Nanobody design against a YhbY family RNA-binding protein

The target was a YhbY family RNA-binding protein from Candidatus Bathyarchaeota archaeon.

Target sequence: MRGGQKISDVKGEGPSKKKFRRLSERSASAKPKIWVGKAGLTDEFITQLKKQLKVDKLVKVKVQKSFASVHGMNEITGAAAAATGAYVIDVRGRTFTLYREKDDVSETS

Starting nanobody, numbered sequentially rather than by an antibody scheme: QVQLVESGGGLVQAGGSLRLSCAASGLTSRILAMGWFRQAPGKEREFVAAIAWGGTTIYADSVKGRFTISRDNSKNTQYLQMNSLKPEDTAVYYCAALVRLSRGFPGGFWYWGQGTQVTVSS

Predicted starting complex, target first:
């Protein structure tokens, strides 16, 4: 953590262990809201993802099989989380779920 | 439990270049992505660039074509090459790592460095 308040509520930058468990349970029952297609993590996709995170905070993303096969789900998830300043809640099959606490980072992009 | 140390900041004239470095230590085998965020005075911290474990890169629109992120996997060090710098790039630049919390846990939290000042004068 640098100078200001941390984004997380305890030691690291993320939800508490108890909140994380609850978010994981919500993720398991959630339907994908947006999709990564064959073009991948385009600027348009990232913009859409940021908007959805602002509204829903918890967003499940589905990844097209051809894209997931080339890059791997952990890599795709890591890049998307970084671009949106979101925390990773779950990676399951060809889906990943991100969570963004209100007004964290990268709001202006 | 990852520690991040930035270096390479400084003062440079507009149009110039700087190269930032960030070394990660600790449980670096759990890093899913590394990247850079920046915070200018009076503004929110914003995303600059990131590199995922397998090498996929992503950039903020404001830096595309000017900044390049890279990584030396053998040293757990990432670099941000900043070319064609503009006064609006002036900010504290923070190294960040998205780190998996435990074995078998798919999610991750962000760890942050202390920041390094970049000042671009007209």
């Amino acid at each position: 953590m640098r100078g200001g308040q941390k984004i997380s509520d305890v030691k690291g930058e993320g939800p508490s262990k108890k909140k994380f468990r609850r978010l994981s349970e919500r993720s398991a029952s959630a339907k994908p809201k947006i999709w990564v297609g064959k073009a991948g993590l385009t600027d348009e996709f990232i913009t859409q993802l940021k908007k959805q995170l602002k509204v829903d905070k918890l967003v499940k993303v589905k990844v097209q099989k051809s894209f997931a096969s080339v890059h791997g789900m952990n890599e795709i998830t890591g890049a998307a989380a970084a671009a949106t300043g979101a925390y990773v809640i779950d990676v399951r099959g060809r889906t990943f779920t991100l969570y963004r606490e209100k007004d964290d980072v990268s709001e202006t992009s | 439990q990852v520690q991040l140390v930035e270096s390479g900041g400084g003062l440079v004239q507009a149009g110039g270049s700087l190269r930032l470095s960030c070394a990660a230590s600790g449980l670096t085998s759990r890093i899913l992505a590394m990247g850079w965020f920046r915070q200018a005075p009076g503004k929110e911290r914003e995303f600059v660039a990131a590199i995922a474990w397998g090498g996929t890169t992503i950039y903020a629109d404001s830096v595309k074509g000017r900044f390049t992120i890279s990584r030396d996997n053998s040293k757990n060090t990432q670099y941000l090459q900043m070319n064609s710098l503009k006064p609006e790039d002036t900010a504290v630049y923070y190294c960040a790592a998205l780190v998996r919390l435990s074995r078998g846990f798919p999610g991750g939290f962000w760890y942050w460095g202390q920041g390094t000042q970049v000042t671009v004068s007209s």

All structures and binding outcomes described here were computed, not measured.

The first step combined L98N and G107A in the binder's CDR3 and brought a large loss of predicted affinity. Leu98 had rested on target Gly78, while Gly107 had grazed target Phe20, Val88 and Ile89. The variant could not be placed reliably. A polar amide may have suited the first site poorly, or the added methyl may have constrained the loop. The starting design remained the incumbent.

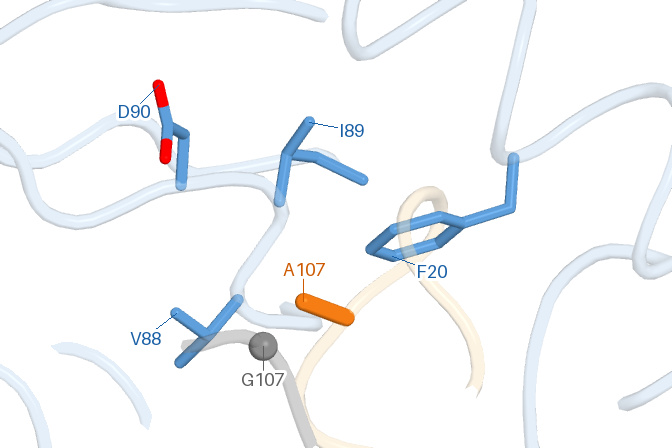
G107A laid onto the earlier pose, with the old residue gray, the new one orange, and target Phe20, Val88, Ile89 and Asp90 blue. In every panel, a dashed line is a polar contact in that particular model; the description keeps to bonds found in a majority of the models.

The model suggested that the next pair, A52Y and F109Y, greatly hindered recognition of the target. Ala52 in CDR2 had touched the target helix at Glu75 and Ala79, and Phe109 in CDR3 had lain against target Glu13, Gly14, Pro15 and Phe20. No convincing complex emerged. A rigid ring at 52 or a buried hydroxyl at 109 could have been responsible.

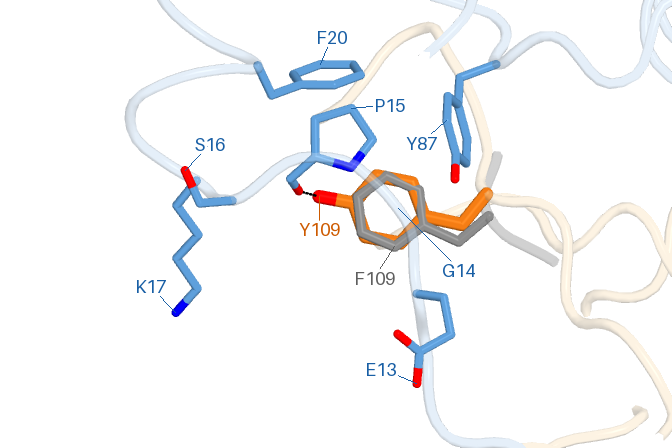
F109Y beside target residues Glu13 through Lys17, Phe20 and Tyr87.

In a word, the prediction for T56S was worse. Thr56 in CDR2 had packed against target Glu75 and hydrogen-bonded to it through both backbone and side chain. Serine kept the hydroxyl but lacked the methyl, and the pose became uncertain. In this version of the binder, the methyl may have helped steady the loop.

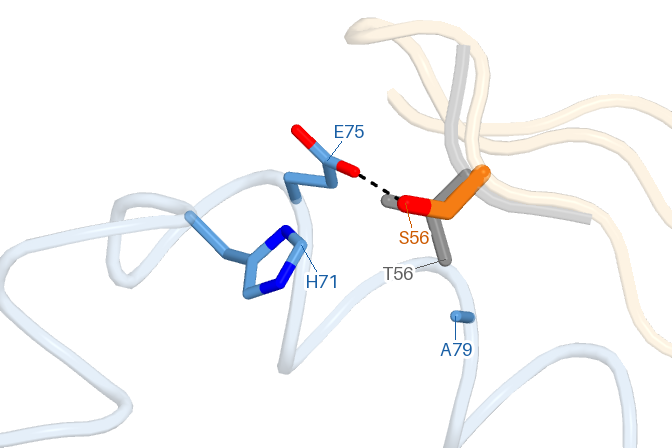
T56S with target His71, Glu75 and Ala79.

The G55P variant looked, by computation, like a worse binder than the incumbent. The backbone of Gly55 in CDR2 had hydrogen-bonded to target Glu75. Proline has no backbone NH to donate and restricts how a turn can bend, either of which might explain why the variant found no dependable pose.

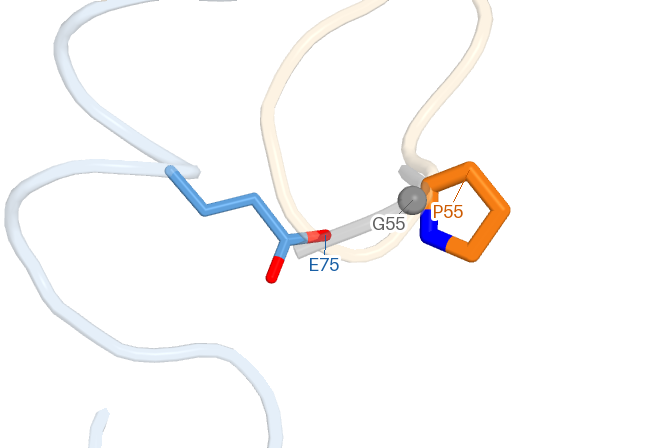
G55P next to target Glu75.

With G55N and P106L in the binder, the complex was expected to be far less stable. The edits fell on the same CDR2 glycine and on a CDR3 proline that had leaned on target Asp90. The new contacts could not be established. Both original residues have unusual backbone preferences, so either loop may have lost its shape.

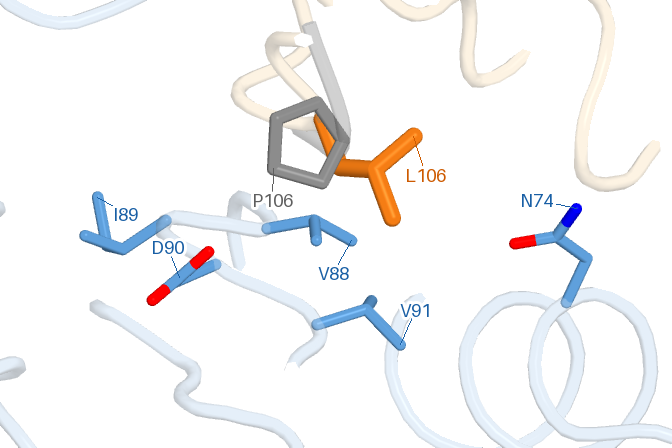
P106L among target Asn74, Val88, Ile89, Asp90 and Val91.

The next step, L32Q, gave a loss of predicted affinity. Leu32 in CDR1 had sat against target Asn74, and with glutamine the binder had no clear placement. Although an amide could in principle pair with asparagine, the result suggested that nonpolar surface was more useful here.

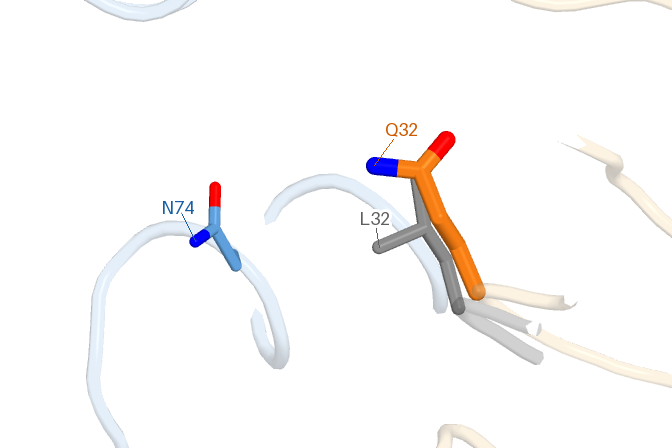
L32Q beside target Asn74.

Modelling indicated that G107P strongly hindered recognition. Gly107 in CDR3 had only brushed target Phe20, Val88 and Ile89, so its own contacts explained little, and the variant's pose was unresolved. Its neighbor Gly108, however, had made a backbone-to-backbone hydrogen bond with target Val88. Proline may have bent the loop away from that strand.

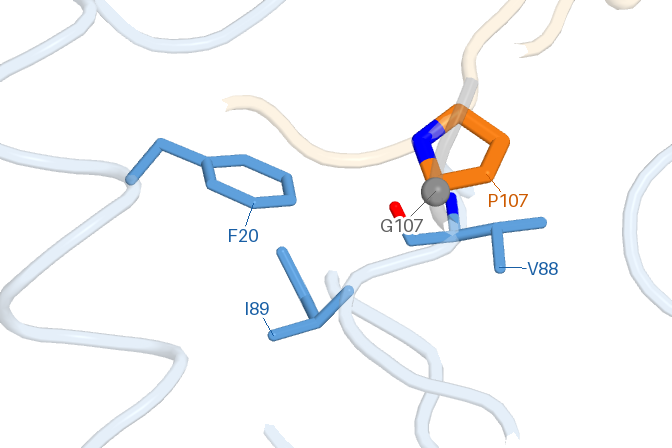
G107P laid onto the earlier pose, with target Phe20, Val88 and Ile89.

For A33L, the short computed verdict was much worse. Ala33 in CDR1 had fitted against target Gly78, where the absence of a side chain lets a partner come close to the helix. Leucine probably needed more room than this spot offered, though there was no trustworthy pose to confirm a clash.

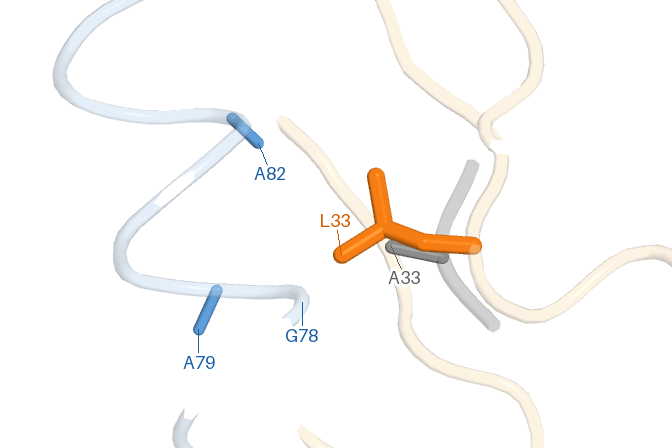
A33L with target Gly78, Ala79 and Ala82.

The variant carrying G54D and F105Y looked like a far weaker binder than the incumbent in the model. Gly54 in CDR2 had bonded through its backbone to target Glu75, and Phe105 in CDR3 had met target Phe20. The variant could not be positioned with confidence. Repulsion between aspartate and Glu75 was a plausible cause, but the added tyrosine hydroxyl could not be ruled out.

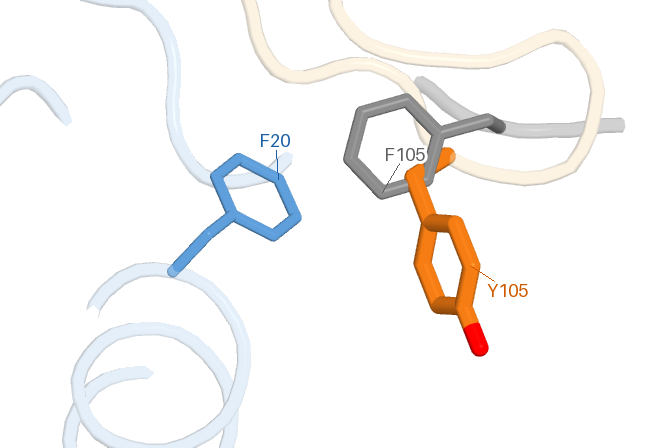
F105Y beside target Phe20.

Once the binder acquired L32Y and T56S, the complex was predicted to be more stable, and this variant became the incumbent. Where Leu32 had reached only target Asn74, Tyr32 also reached Gly78, Val88 and Val91, spanning helix and strand. Ser56 kept threonine's contacts with target Glu75, although the pose shifted and binder Gly54 lost its bond to that residue. Since T56S alone had hurt, the broad tyrosine ring was the likely source of the gain, but L32Y was never tested by itself.

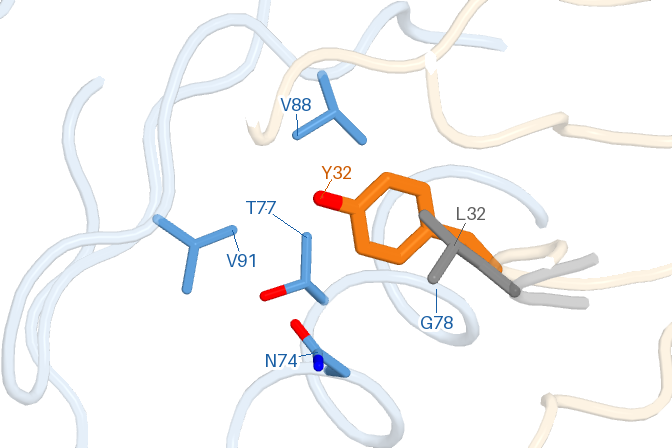
L32Y with target Asn74, Thr77, Gly78, Val88 and Val91.

On that background, L98F produced a steep drop in predicted affinity. Leu98 in CDR3 had been in only light contact with target Gly78, Ala81, Ala86 and Val88. Such looseness might have suggested a space to fill, but phenylalanine left the binding mode undefined, perhaps because the gap could not take a flat, rigid ring.

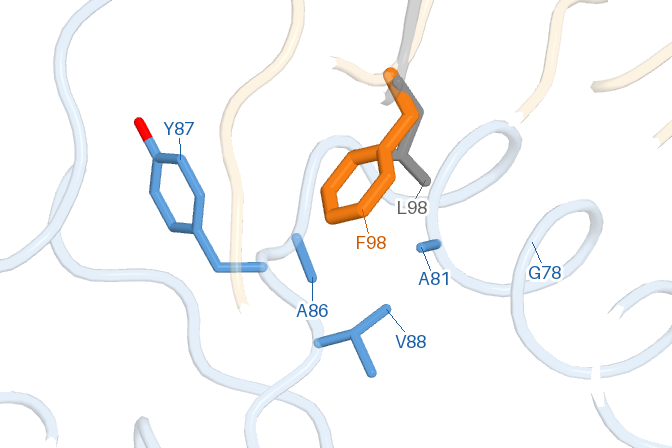
L98F among target Gly78, Ala81, Ala86, Tyr87 and Val88.

The model suggested that I58V enhanced recognition, and the edit was carried forward. In the incumbent, Ile58 in CDR2 had touched target Ile46, whereas valine lay against Ala79 and Ala83. Binder Tyr32 also gained contact with target Thr77, and framework Trp112 with target Glu13. Removing one carbon may have let the binder settle more snugly on the helix.

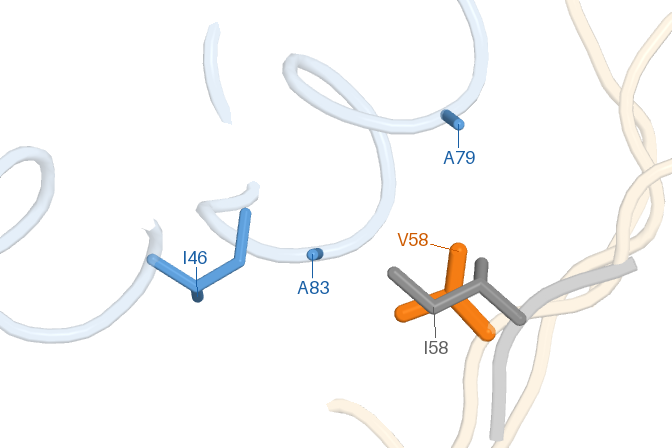
I58V with target Ile46, Ala79 and Ala83.

Put briefly, the prediction for L101F with G108M was far worse. In CDR3, Leu101 had rested on target Phe20, and Gly108 had supplied the backbone bond to target Val88. No credible pose remained. A side chain at 108 may have obstructed the close approach of the two backbones, although extra bulk at 101 could also have contributed.

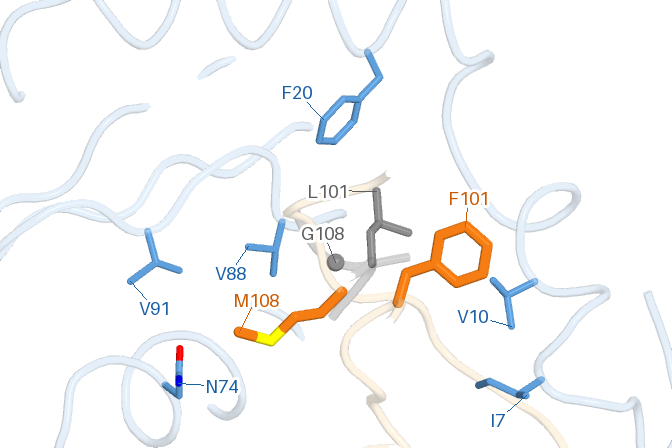
G108M and L101F with target Ile7, Val10, Phe20, Asn74, Val88 and Val91.

The A52M variant looked like a better binder in the model and replaced the incumbent. Met52 in CDR2 kept alanine's contacts with target Glu75 and Ala79 and added Gly78. Binder Gly54 regained its bond to target Glu75, and binder Phe109 reached target Tyr87. In exchange, binder Tyr32, Ala33 and Ser56 lost packing against target Thr77, Gly78 and Glu75, respectively. The site evidently had room for more than alanine, and flexible methionine may have molded itself along the helix.

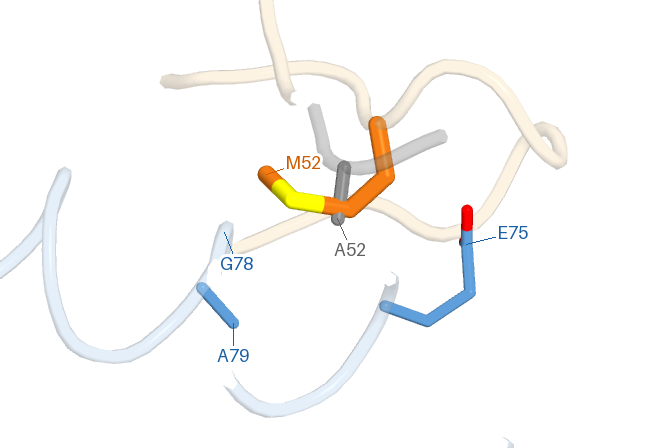
A52M beside target Glu75, Gly78 and Ala79.

With P106E, the complex was expected to be about as stable as before, and the edit was not kept. Pro106 in CDR3 had pressed against target Asp90 and Val91, while glutamate only skimmed those residues and Ile89. Binder Tyr32 picked up target Thr77 and Val91, which may have compensated. Proline thus appeared dispensable in this background.

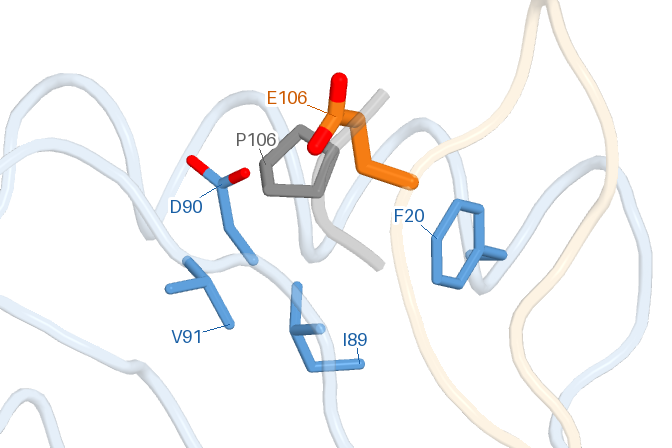
P106E with target Phe20, Ile89, Asp90 and Val91.

Combining G54P and V58M in CDR2 led to a loss of predicted affinity. Pro54 touched target Glu75 but lacked glycine's backbone hydrogen bond to it. Met58 reached target Ala83 as well as Ala79, which valine already contacted. The missing bond was a reasonable explanation, though the longer side chain at 58 may also have fitted less well.

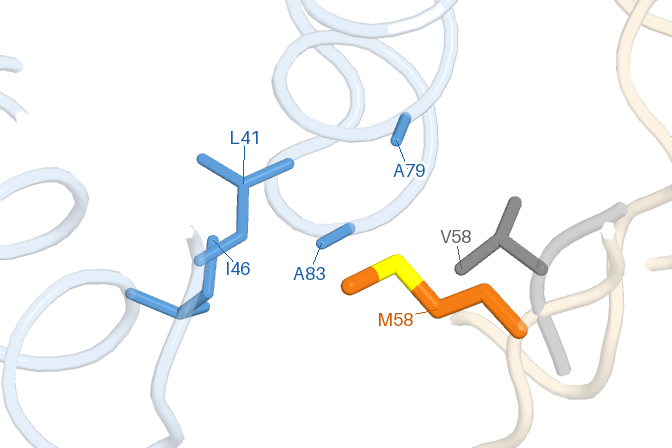
V58M among target Leu41, Ile46, Ala79 and Ala83.

According to the model, S56N hindered recognition, so the incumbent stood. Ser56 in CDR2 had held target Glu75 through both backbone and side chain. Asparagine kept only the side-chain bond, and the pose shifted. Its longer reach may have pushed the loop's backbone out of bonding range.

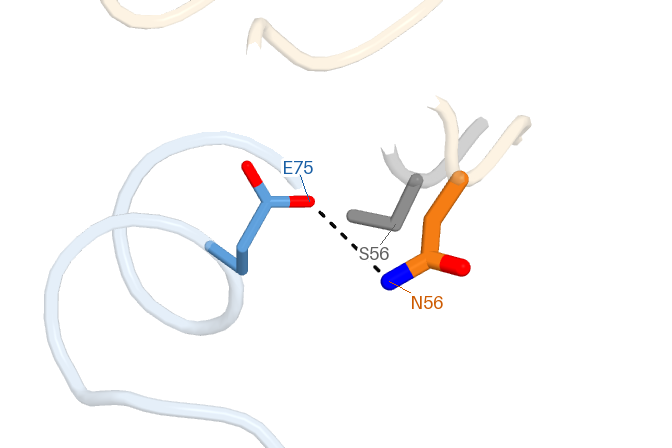
S56N next to target Glu75.

The best design overall carried L32Y, A52M, T56S and I58V. It was predicted to bind far better than the starting nanobody, with moderate confidence in the modelled interface.

Final sequence: QVQLVESGGGLVQAGGSLRLSCAASGLTSRIYAMGWFRQAPGKEREFVAAIMWGGSTVYADSVKGRFTISRDNSKNTQYLQMNSLKPEDTAVYYCAALVRLSRGFPGGFWYWGQGTQVTVSS

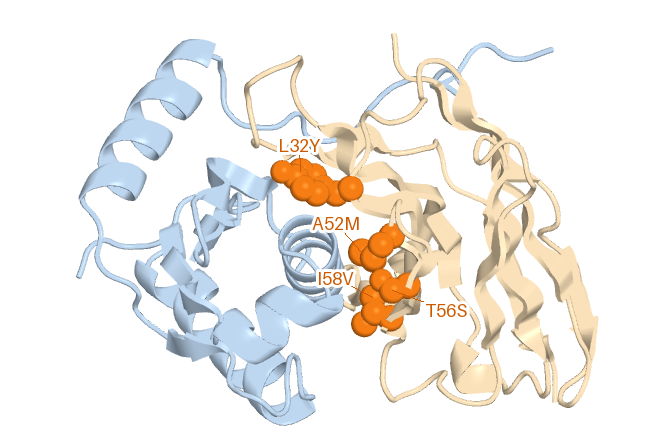
The whole final complex, with the target pale blue, the binder pale orange and the side chains changed by L32Y, A52M, T56S and I58V as orange spheres.

The predictions favored a binder that covered the target helix from Asn74 to Ala83 and the strand beside it. The preferred binder side chains were tyrosine at 32 to bridge the two, flexible methionine at 52 and compact valine at 58. Target Glu75 was best served by a CDR2 turn with glycines at 54 and 55 and a short hydroxyl side chain at 56.

Unchanged residues carried the rest of the modelled interface. Binder Gly108 paired with the backbone of target Val88, the hydrophobic Leu101 and Phe109 covered target Phe20, and Trp110 lay on target Ala82 and Tyr87 while bonding to the Ala86 backbone. In the framework, Phe37 met target Gly85, Phe47 met target Ala82 and Ala83, and Lys64 formed a salt bridge with target Asp43. None of these binder positions was edited on its own, so their individual contributions remained uncertain.

The predictions tolerated glutamate at binder position 106 but argued against proline at 55 or 107, added bulk at 33 or 98, and amide side chains at 32 or 56. Overall, they favored close nonpolar packing on the helix, with the loop backbones left free to hydrogen-bond to target Glu75 and Val88.